Recognition of ribosomal RNA small subunit methyltransferase B by a nanobody

The target was ribosomal RNA small subunit methyltransferase B from Enterobacterales, in a sequence that may represent a single domain. Its binding site consisted of a short polar loop and neighboring helices bearing both hydrophobic and charged side chains.

Target sequence: MKNNYNLRSIAAQTIGQVLDQGQSLSTLLPALNNKISDKDRALLQELCFGTLRVLPQLEWCIQQLMAKPMVGKQRTLHYLLMVGMYQLLYTRIPAHAAWRKRSMARWR

Starting nanobody, 116 residues: QVQLVESGGGLVRTGGSLRLSCAASGSLSSGNIVKWYRQAPGLQREWIATILGAESIYYASSVEGRFTGSRENEETVYLYLNNLEPEDTAVYYCEVQDADRLKDYWGQGTQVTVSS

Structure prediction before any mutation:
Amino acid sequence: MKNNYNLRSIAAQTIGQVLDQGQSLSTLLPALNNKISDKDRALLQELCFGTLRVLPQLEWCIQQLMAKPMVGKQRTLHYLLMVGMYQLLYTRIPAHAAWRKRSMARWR
Amino acid sequence: QVQLVESGGGLVRTGGSLRLSCAASGSLSSGNIVKWYRQAPGLQREWIATILGAESIYYASSVEGRFTGSRENEETVYLYLNNLEPEDTAVYYCEVQDADRLKDYWGQGTQVTVSS
Repeated sequence: MKNNYNLRSIAAQTIGQVLDQGQSLSTLLPALNNKISDKDRALLQELCFGTLRVLPQLEWCIQQLMAKPMVGKQRTLHYLLMVGMYQLLYTRIPAHAAWRKRSMARWR
Repeated sequence: QVQLVESGGGLVRTGGSLRLSCAASGSLSSGNIVKWYRQAPGLQREWIATILGAESIYYASSVEGRFTGSRENEETVYLYLNNLEPEDTAVYYCEVQDADRLKDYWGQGTQVTVSS
């Protein structure tokens, strides 16, 4: 398996496991430690905790923006949208992942 | 430390209803997640509901439409069990996931028995 990963996708999958499948962050986040760099662990925790803290507000926002459900959409895509909205609305970090070296260090 | 106490279980006939409650004996972080599970004899524990806030509640397909969760406050939630069937007989547990502390708390369980 490649070591190429997307933190927003991992956060979305993790949140789905918490909400839909009876899992907890206290179990899931440590299990990811050997697949994610030390620098990215803090960001993953922030994405997961932050999104869950304001999840009702994010759900409300998504409902206002989506007049009808997307055909063929998976639950993970829904959570990915929530993670993206969390970053845009509740953090100082730009929405795109392309950062200069100095900007990436600020996320730690 | 936080302790959770489930209550409201009991014996009920098929088609009956019960209200379960889960109450914490200490302060929890705002935005904590409450989950309900059940475990029938000889089976694995089954997730049945996740209560995040007053309007964010997720259900397993086995109980959707019959069970309804609600949150009174950060330390107290309910699970309303309607149209009960004998297959719903189990010990029901609540779990609180305190995301700020990365700590999970479990109750001791409350027995629900549905008779024919």

All structures and changes in binding described here were computed rather than measured. Numbering is sequential along each chain and follows no antibody scheme. Every mutation was made in the binder, on the best design so far, called the incumbent.

At the start, binder Lys35, Tyr37, Thr50 and Gln97 hydrogen-bonded to the target backbone between Val18 and Gln23. Among the binder's complementarity-determining regions (CDRs), CDR2 lay against target Leu19, Leu55 and Glu59, while CDR3 covered target Ser24 to Ser26, Phe49 and Arg53.

Round 1. Carrying aspartate 104 to serine, the binder formed a weaker predicted interaction than the incumbent. The CDR3 aspartate had hydrogen-bonded to target Ser24 and Ser26. The variant could not be placed reliably, but a short, neutral serine was probably a poor substitute for a carboxylate bridging those residues.

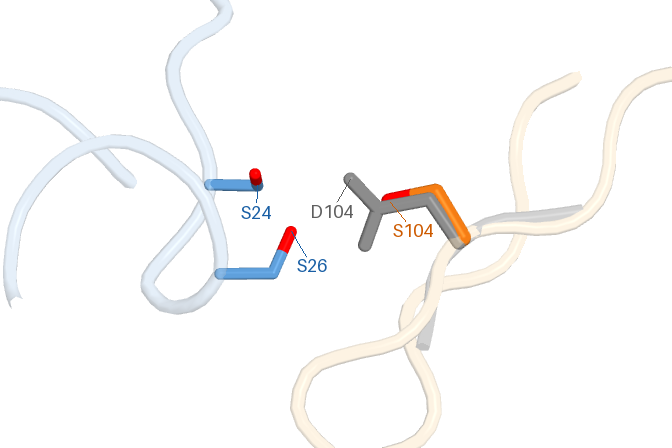
Aspartate 104 to serine is overlaid on the earlier pose beside target Ser24 and Ser26, with the old side chain gray, the new one orange and target residues blue. Here and below, any dashes link polar atoms that lie close in one sampled model; the text goes by what most predictions agree on, which may be fewer bonds.

Round 2. The tyrosine 58 to leucine variant was predicted to perform worse than the incumbent. In CDR2, the tyrosine had rested against target Leu19 and hydrogen-bonded to Glu59. Leucine kept the hydrophobic character but offered neither a broad ring nor a polar group, which may explain why no dependable binding mode emerged.

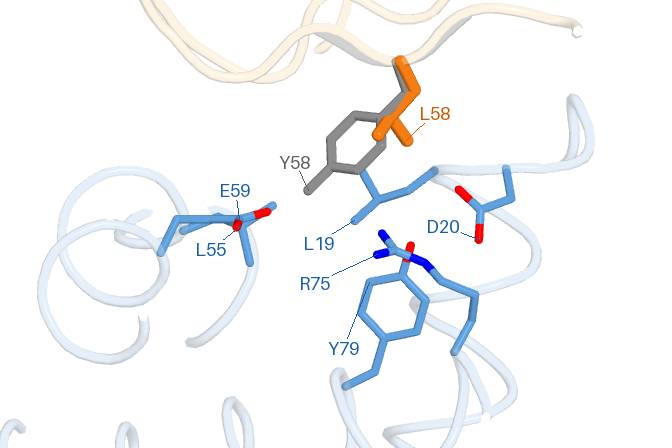
Tyrosine 58 to leucine is overlaid on the earlier pose near target Leu19, Asp20 and Glu59.

Round 3. Modelled binding after leucine 52 to isoleucine was worse than that of the incumbent. This CDR2 leucine had lain against target Leu55, whereas the variant's placement was uncertain. The side chains are isomers, so the loss suggested a sensitivity to shape, isoleucine branching closer to the backbone.

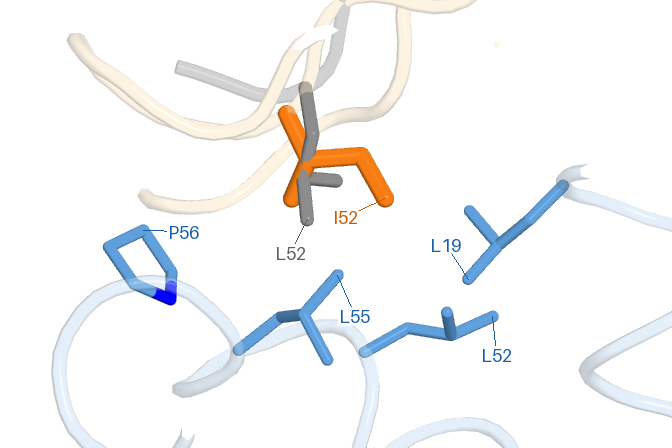
Binder leucine 52 to isoleucine is shown with target Leu19, Leu52, Leu55 and Pro56.

Round 4. The binder bearing tyrosine 58 to tryptophan and leucine 102 to glutamate underperformed the incumbent in the prediction. The tyrosine had engaged target Leu19 and Glu59, and the CDR3 leucine had covered target Leu25, Ser26 and Phe49. The new contacts were unresolved. Placing a charge on that largely nonpolar patch was a plausible cost, although this round did not separate the mutations.

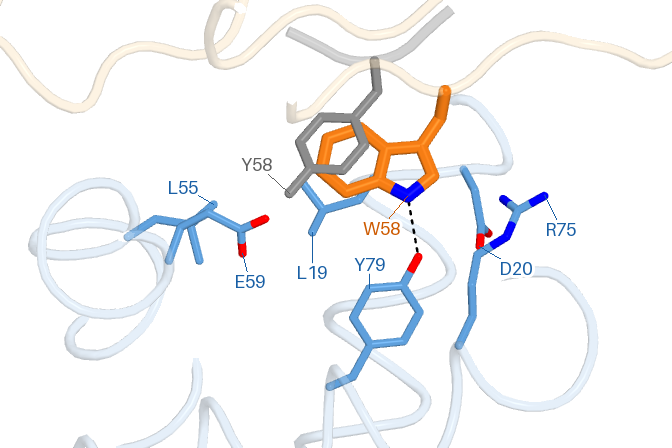
Tyrosine 58 to tryptophan is shown with target Leu19, Glu59 and Tyr79.

Round 5. Here aspartate 104 to asparagine lowered predicted binding. No trustworthy arrangement replaced the hydrogen bonds to target Ser24 and Ser26. Because asparagine nearly preserves aspartate's shape, the result pointed to the charged carboxylate, a stronger hydrogen-bond acceptor than an amide. The starting design remained the incumbent.

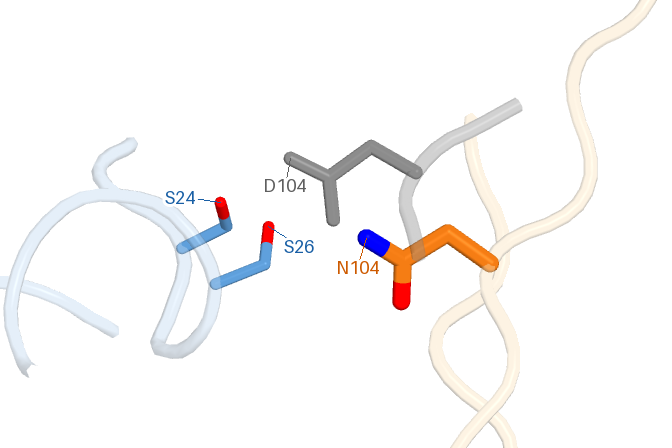
Aspartate 104 to asparagine is shown beside target Ser24 and Ser26.

Round 6. Carrying glycine 31 to valine, the binder formed a far stronger predicted interaction than the incumbent. The CDR1 glycine had made no lasting contact, but valine settled against target Leu52 and Arg53. It probably buried additional nonpolar surface and may also have stiffened the loop. This variant became the incumbent.

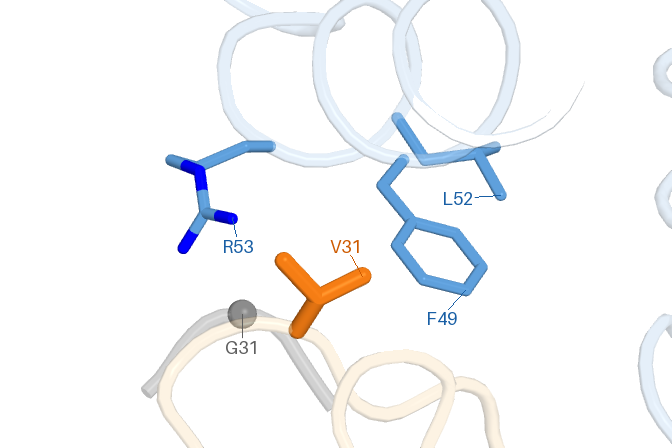
Glycine 31 to valine is shown with target Phe49, Leu52 and Arg53.

Round 7. The variant combining tyrosine 58 to leucine and aspartate 104 to glutamate was predicted to perform far worse than the incumbent. The tyrosine had contacted target Leu19, Asp20 and Glu59, and the aspartate target Ser24 and Ser26; the variant had no well-defined placement. Leucine had already been unfavorable alone, so any further penalty from glutamate's extra length remained uncertain.

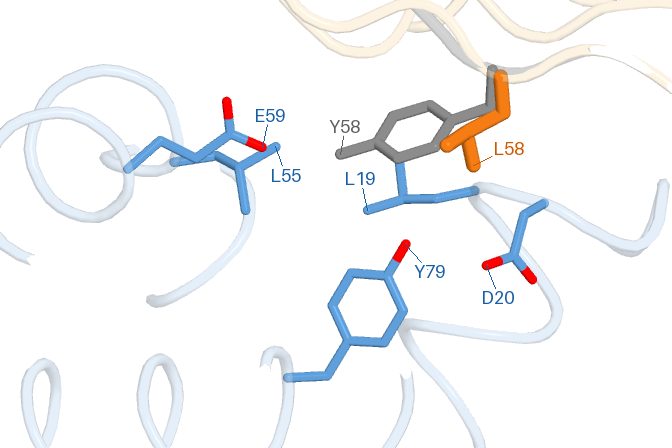
Tyrosine 58 to leucine is superimposed on the earlier pose beside target Leu19, Asp20 and Glu59.

Round 8. Computed binding after glycine 53 to serine, glutamate 55 to threonine and lysine 103 to arginine was better than that of the incumbent. Binder positions 53 and 103, formerly without stable contacts, now grazed target Pro56 and Ser26, respectively. Position 55 went from brushing target Glu59 and Gln63 to brushing Pro56 and Glu59. Such faint contacts did not explain the gain, though removing a negative charge near target Glu59 may have helped. All three mutations were carried forward.

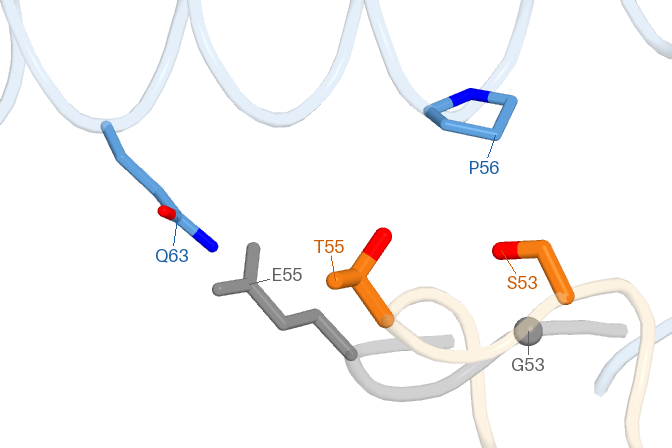
Glutamate 55 to threonine and glycine 53 to serine are shown with target Pro56 and Gln63.

Round 9. The binder bearing threonine 55 to asparagine and glutamine 97 to tyrosine fell far short of the incumbent in predicted binding. The threonine had only skimmed the target, whereas the CDR3 glutamine had bonded to the backbone of target Gln23 and lain against Ser24. The variant could not be positioned with confidence. A bulky ring at that backbone contact seemed the likelier cause, but neither mutation was tested alone.

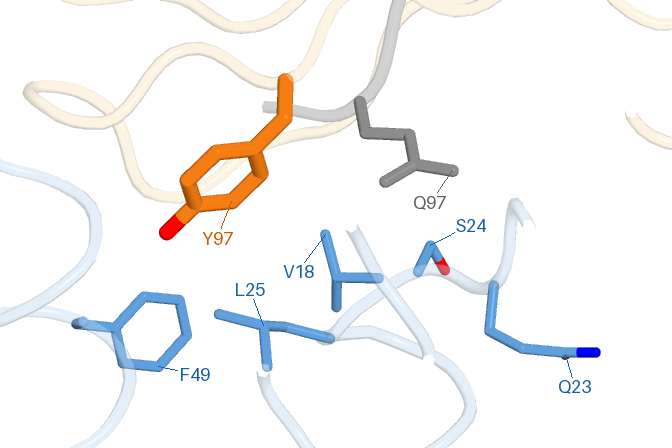
Glutamine 97 to tyrosine is shown with target Gln23, Ser24 and Leu25.

Round 10. Together, alanine 99 to isoleucine and aspartate 100 to glutamate raised predicted binding. In the incumbent, both CDR3 residues had made only glancing contact. Binder Ile99 now packed against target Leu25, Phe49 and Leu52, while Glu100 lay on target Phe49 and formed a salt bridge with Arg53. Elsewhere, binder Leu52 gained contact with target Pro56, and binder Lys35 lost its packing against target Gly22. Longer reach plausibly helped at either mutated position, and the pair was retained.

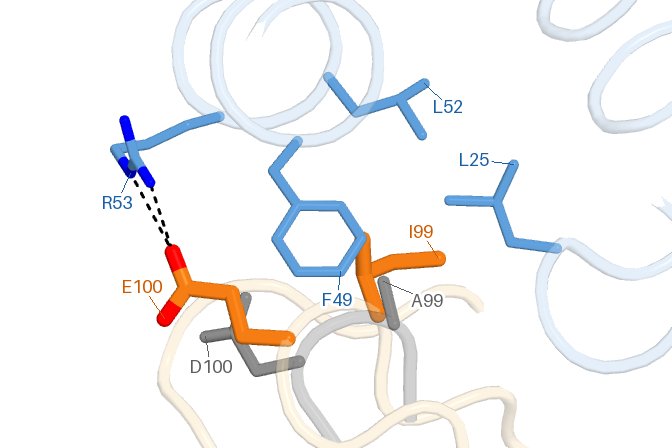
Alanine 99 to isoleucine and aspartate 100 to glutamate are shown with target Leu25, Phe49, Leu52 and Arg53.

Round 11. Carrying serine 53 to valine and isoleucine 99 to tyrosine, the binder formed a far weaker modelled interaction than the incumbent. Valine met target Pro56 more fully than serine had, but tyrosine kept only target Leu52, giving up Leu25 and Phe49. The binder shifted: its Leu52 exchanged target Pro56 for Leu19, and its Leu102 left target Leu25 and Ser26. The ring may have been too large for the space isoleucine had filled, though valine could have contributed.

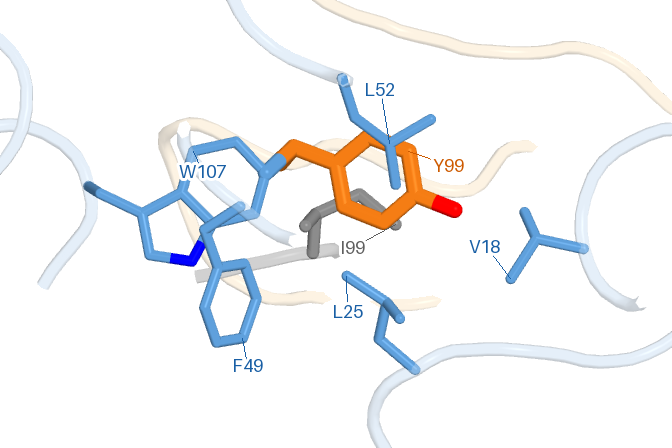
Isoleucine 99 to tyrosine is shown with target Leu25, Phe49 and Leu52.

Round 12. The predicted effect of isoleucine 99 to methionine was unfavorable. Methionine still reached target Leu52 but no longer packed against Leu25 or Phe49. Hydrophobicity alone therefore seemed insufficient, with a compact, branched side chain fitting this patch better than a flexible, linear one.

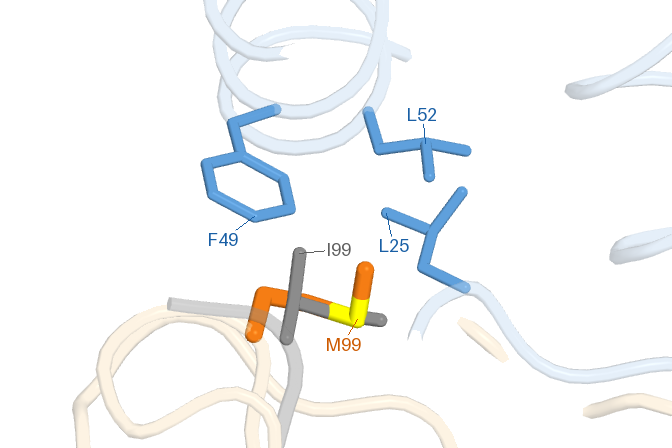
Isoleucine 99 to methionine is shown with target Leu25, Phe49 and Leu52.

Round 13. The variant with serine 56 to proline and isoleucine 99 to valine was predicted to perform on par with the incumbent. Proline replaced a CDR2 hydrogen bond to target Glu59 with packing. Valine relinquished target Leu25 but held Phe49 and Leu52, and the binder's own Leu52 gained contact with target Leu52. A branched residue on Phe49 appeared adequate, although the mutations might have offset each other. Neither was kept.

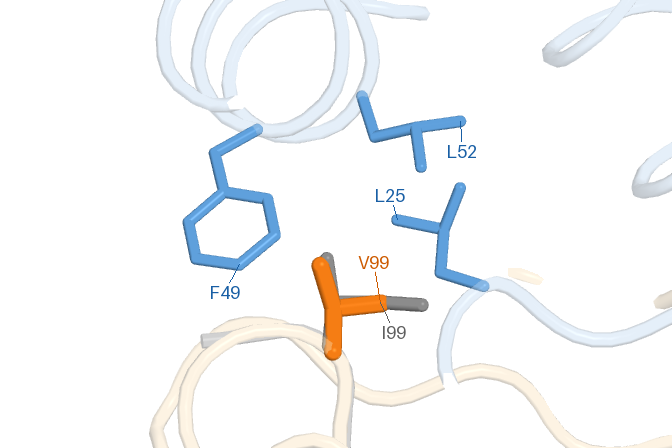
Isoleucine 99 to valine is shown with target Leu25, Phe49 and Leu52.

Round 14. Expected binding after valine 31 to arginine, tyrosine 58 to aspartate and glutamine 97 to histidine was far worse than that of the incumbent. These positions abandoned their former target partners, including Arg53, Leu19 and Gln23, as the binder adopted a different pose. Its Arg31 met target Leu89 and Tyr90, its Asp58 formed a salt bridge with target Arg100 beside Met104 and Trp107, and its His97 lay against target Trp60 and Gln64. The new contacts apparently did not compensate for the old.

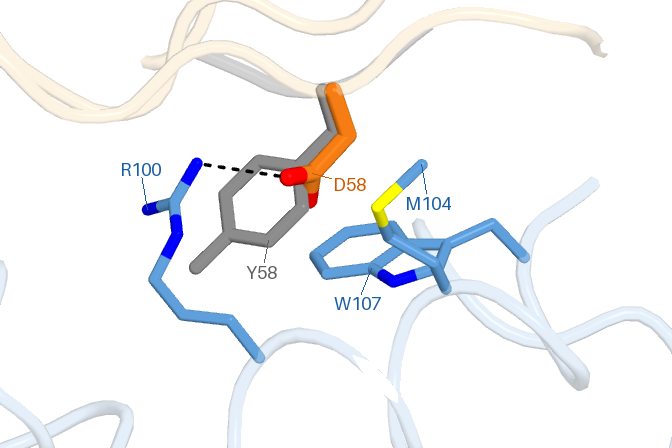
Tyrosine 58 to aspartate is shown near target Arg100, Met104 and Trp107, with the old binder overlaid on the new pose.

Round 15. The binder bearing serine 53 to aspartate, tyrosine 58 to serine and leucine 102 to asparagine greatly underperformed the incumbent in the prediction. Position 53 still only grazed target Pro56. Binder Ser58 hydrogen-bonded to target Asp20 and the Leu19 backbone in place of the tyrosine's contacts, and Asn102 retained only target Phe49. Binder Ser56 also lost its bond to target Glu59, and Ile99 left target Leu25 and Leu52. Taken together, new polar contacts seemed a poor exchange for nonpolar packing.

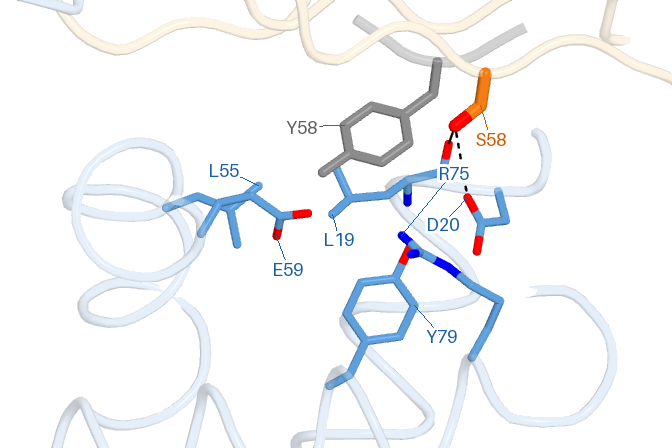
Tyrosine 58 to serine is shown with target Leu19, Asp20 and Glu59.

Round 16. Here isoleucine 33 to leucine, serine 53 to arginine and tyrosine 58 to tryptophan lowered computed binding. Marginal contacts gave way to packing of binder Leu33, in CDR1, against target Leu19, and of binder Arg53 against target Pro56. Tryptophan covered target Leu19, Asp20 and Leu55 but lacked tyrosine's bond to Glu59. With packing apparently increased, the contacts did not readily explain the decline.

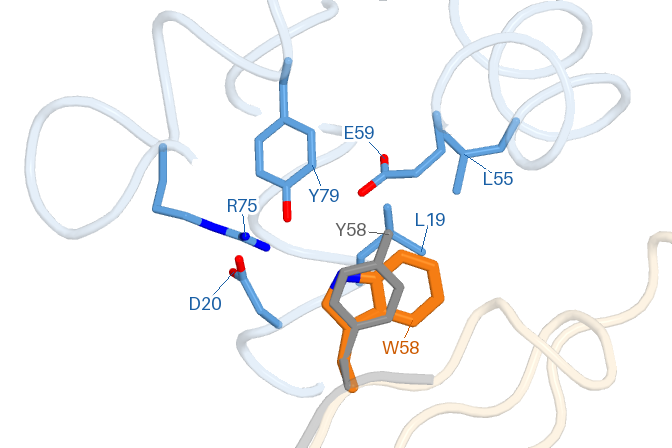
Tyrosine 58 to tryptophan is shown with target Leu19, Asp20, Leu55 and Glu59.

Round 17. The modelled effect of threonine 50 to histidine was strongly unfavorable. Histidine preserved this CDR2 position's packing and backbone bond to target Leu19 and added a bond to the Val18 backbone. Binder Lys35, however, switched from the backbone of target Val18 to that of Gly22. Binder Gln97 gained a bond to target Ser24, while binder Leu52 lost target Pro56 and binder Ile99 lost target Leu52. The larger ring probably disturbed an already close fit.

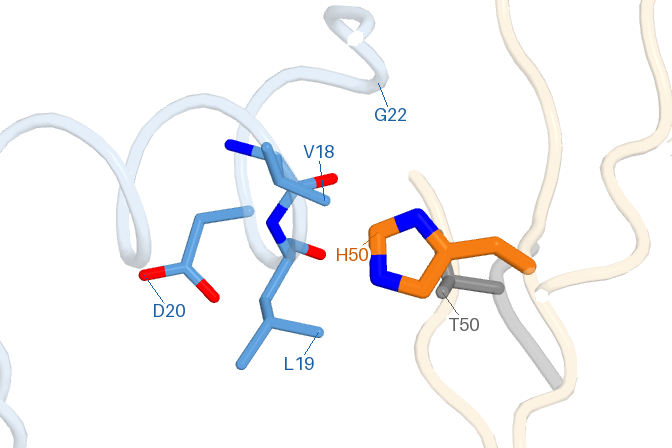
Threonine 50 to histidine is shown with target Val18, Leu19, Asp20 and Gly22.

Round 18. Carrying tyrosine 58 to tryptophan alone, the binder formed a predicted interaction that roughly matched the incumbent's. Tryptophan stayed on target Leu19, added contact with Asp20 and hydrogen-bonded to target Tyr79 instead of Glu59. A large aromatic ring thus seemed to matter more than its particular polar partner, and the losses in rounds 4 and 16 probably involved the accompanying mutations. The incumbent was retained.

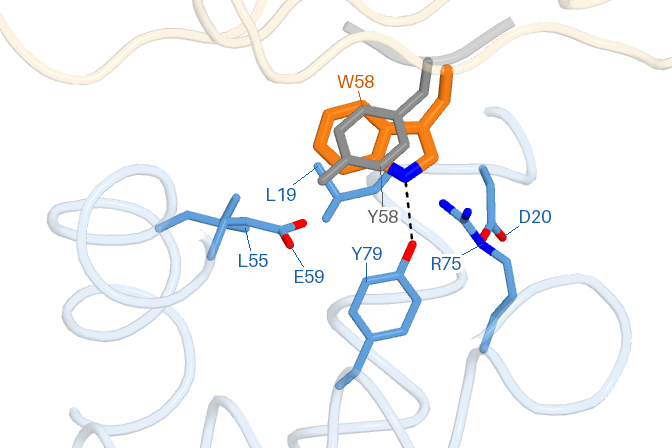
Tyrosine 58 to tryptophan is shown with target Leu19, Asp20, Glu59 and Tyr79.

The best design overall came from round 10, with a confidently modelled interface and far better predicted binding than the start. Its new residues were Val31, Ser53, Thr55, Ile99, Glu100 and Arg103.

Final sequence: QVQLVESGGGLVRTGGSLRLSCAASGSLSSVNIVKWYRQAPGLQREWIATILSATSIYYASSVEGRFTGSRENEETVYLYLNNLEPEDTAVYYCEVQDIERLRDYWGQGTQVTVSS

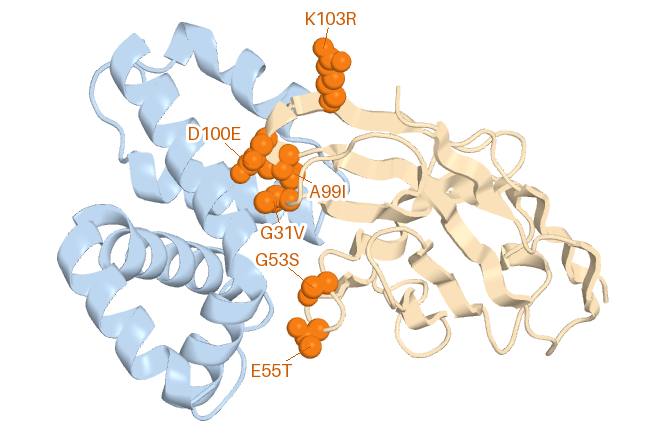
The final complex is shown with the target pale blue, the binder pale orange and side chains that differ from the start as orange spheres.

The predictions favored a binder that combined hydrogen bonds along the target loop with close packing on the surface formed by target Leu25, Phe49, Leu52 and Arg53. On that surface they favored binder valine at 31, the clearest individual gain, and a compact branched residue at 99, accompanied by glutamate at 100 and leucine at 102. Around target Leu19 and Leu55, they preferred binder leucine at 52 and tyrosine or tryptophan at 58. The polar network rested on binder Lys35, Tyr37, Thr50 and Gln97 facing the target backbone, with Trp47 packed alongside and Asp104 bridging target Ser24 and Ser26. The predictions disfavored neutral replacements at binder position 104, histidine at 50, isoleucine at 52, leucine at 58 and methionine at 99. Less directly, combined mutations argued against rings at 97 or 99 and polar residues at 102.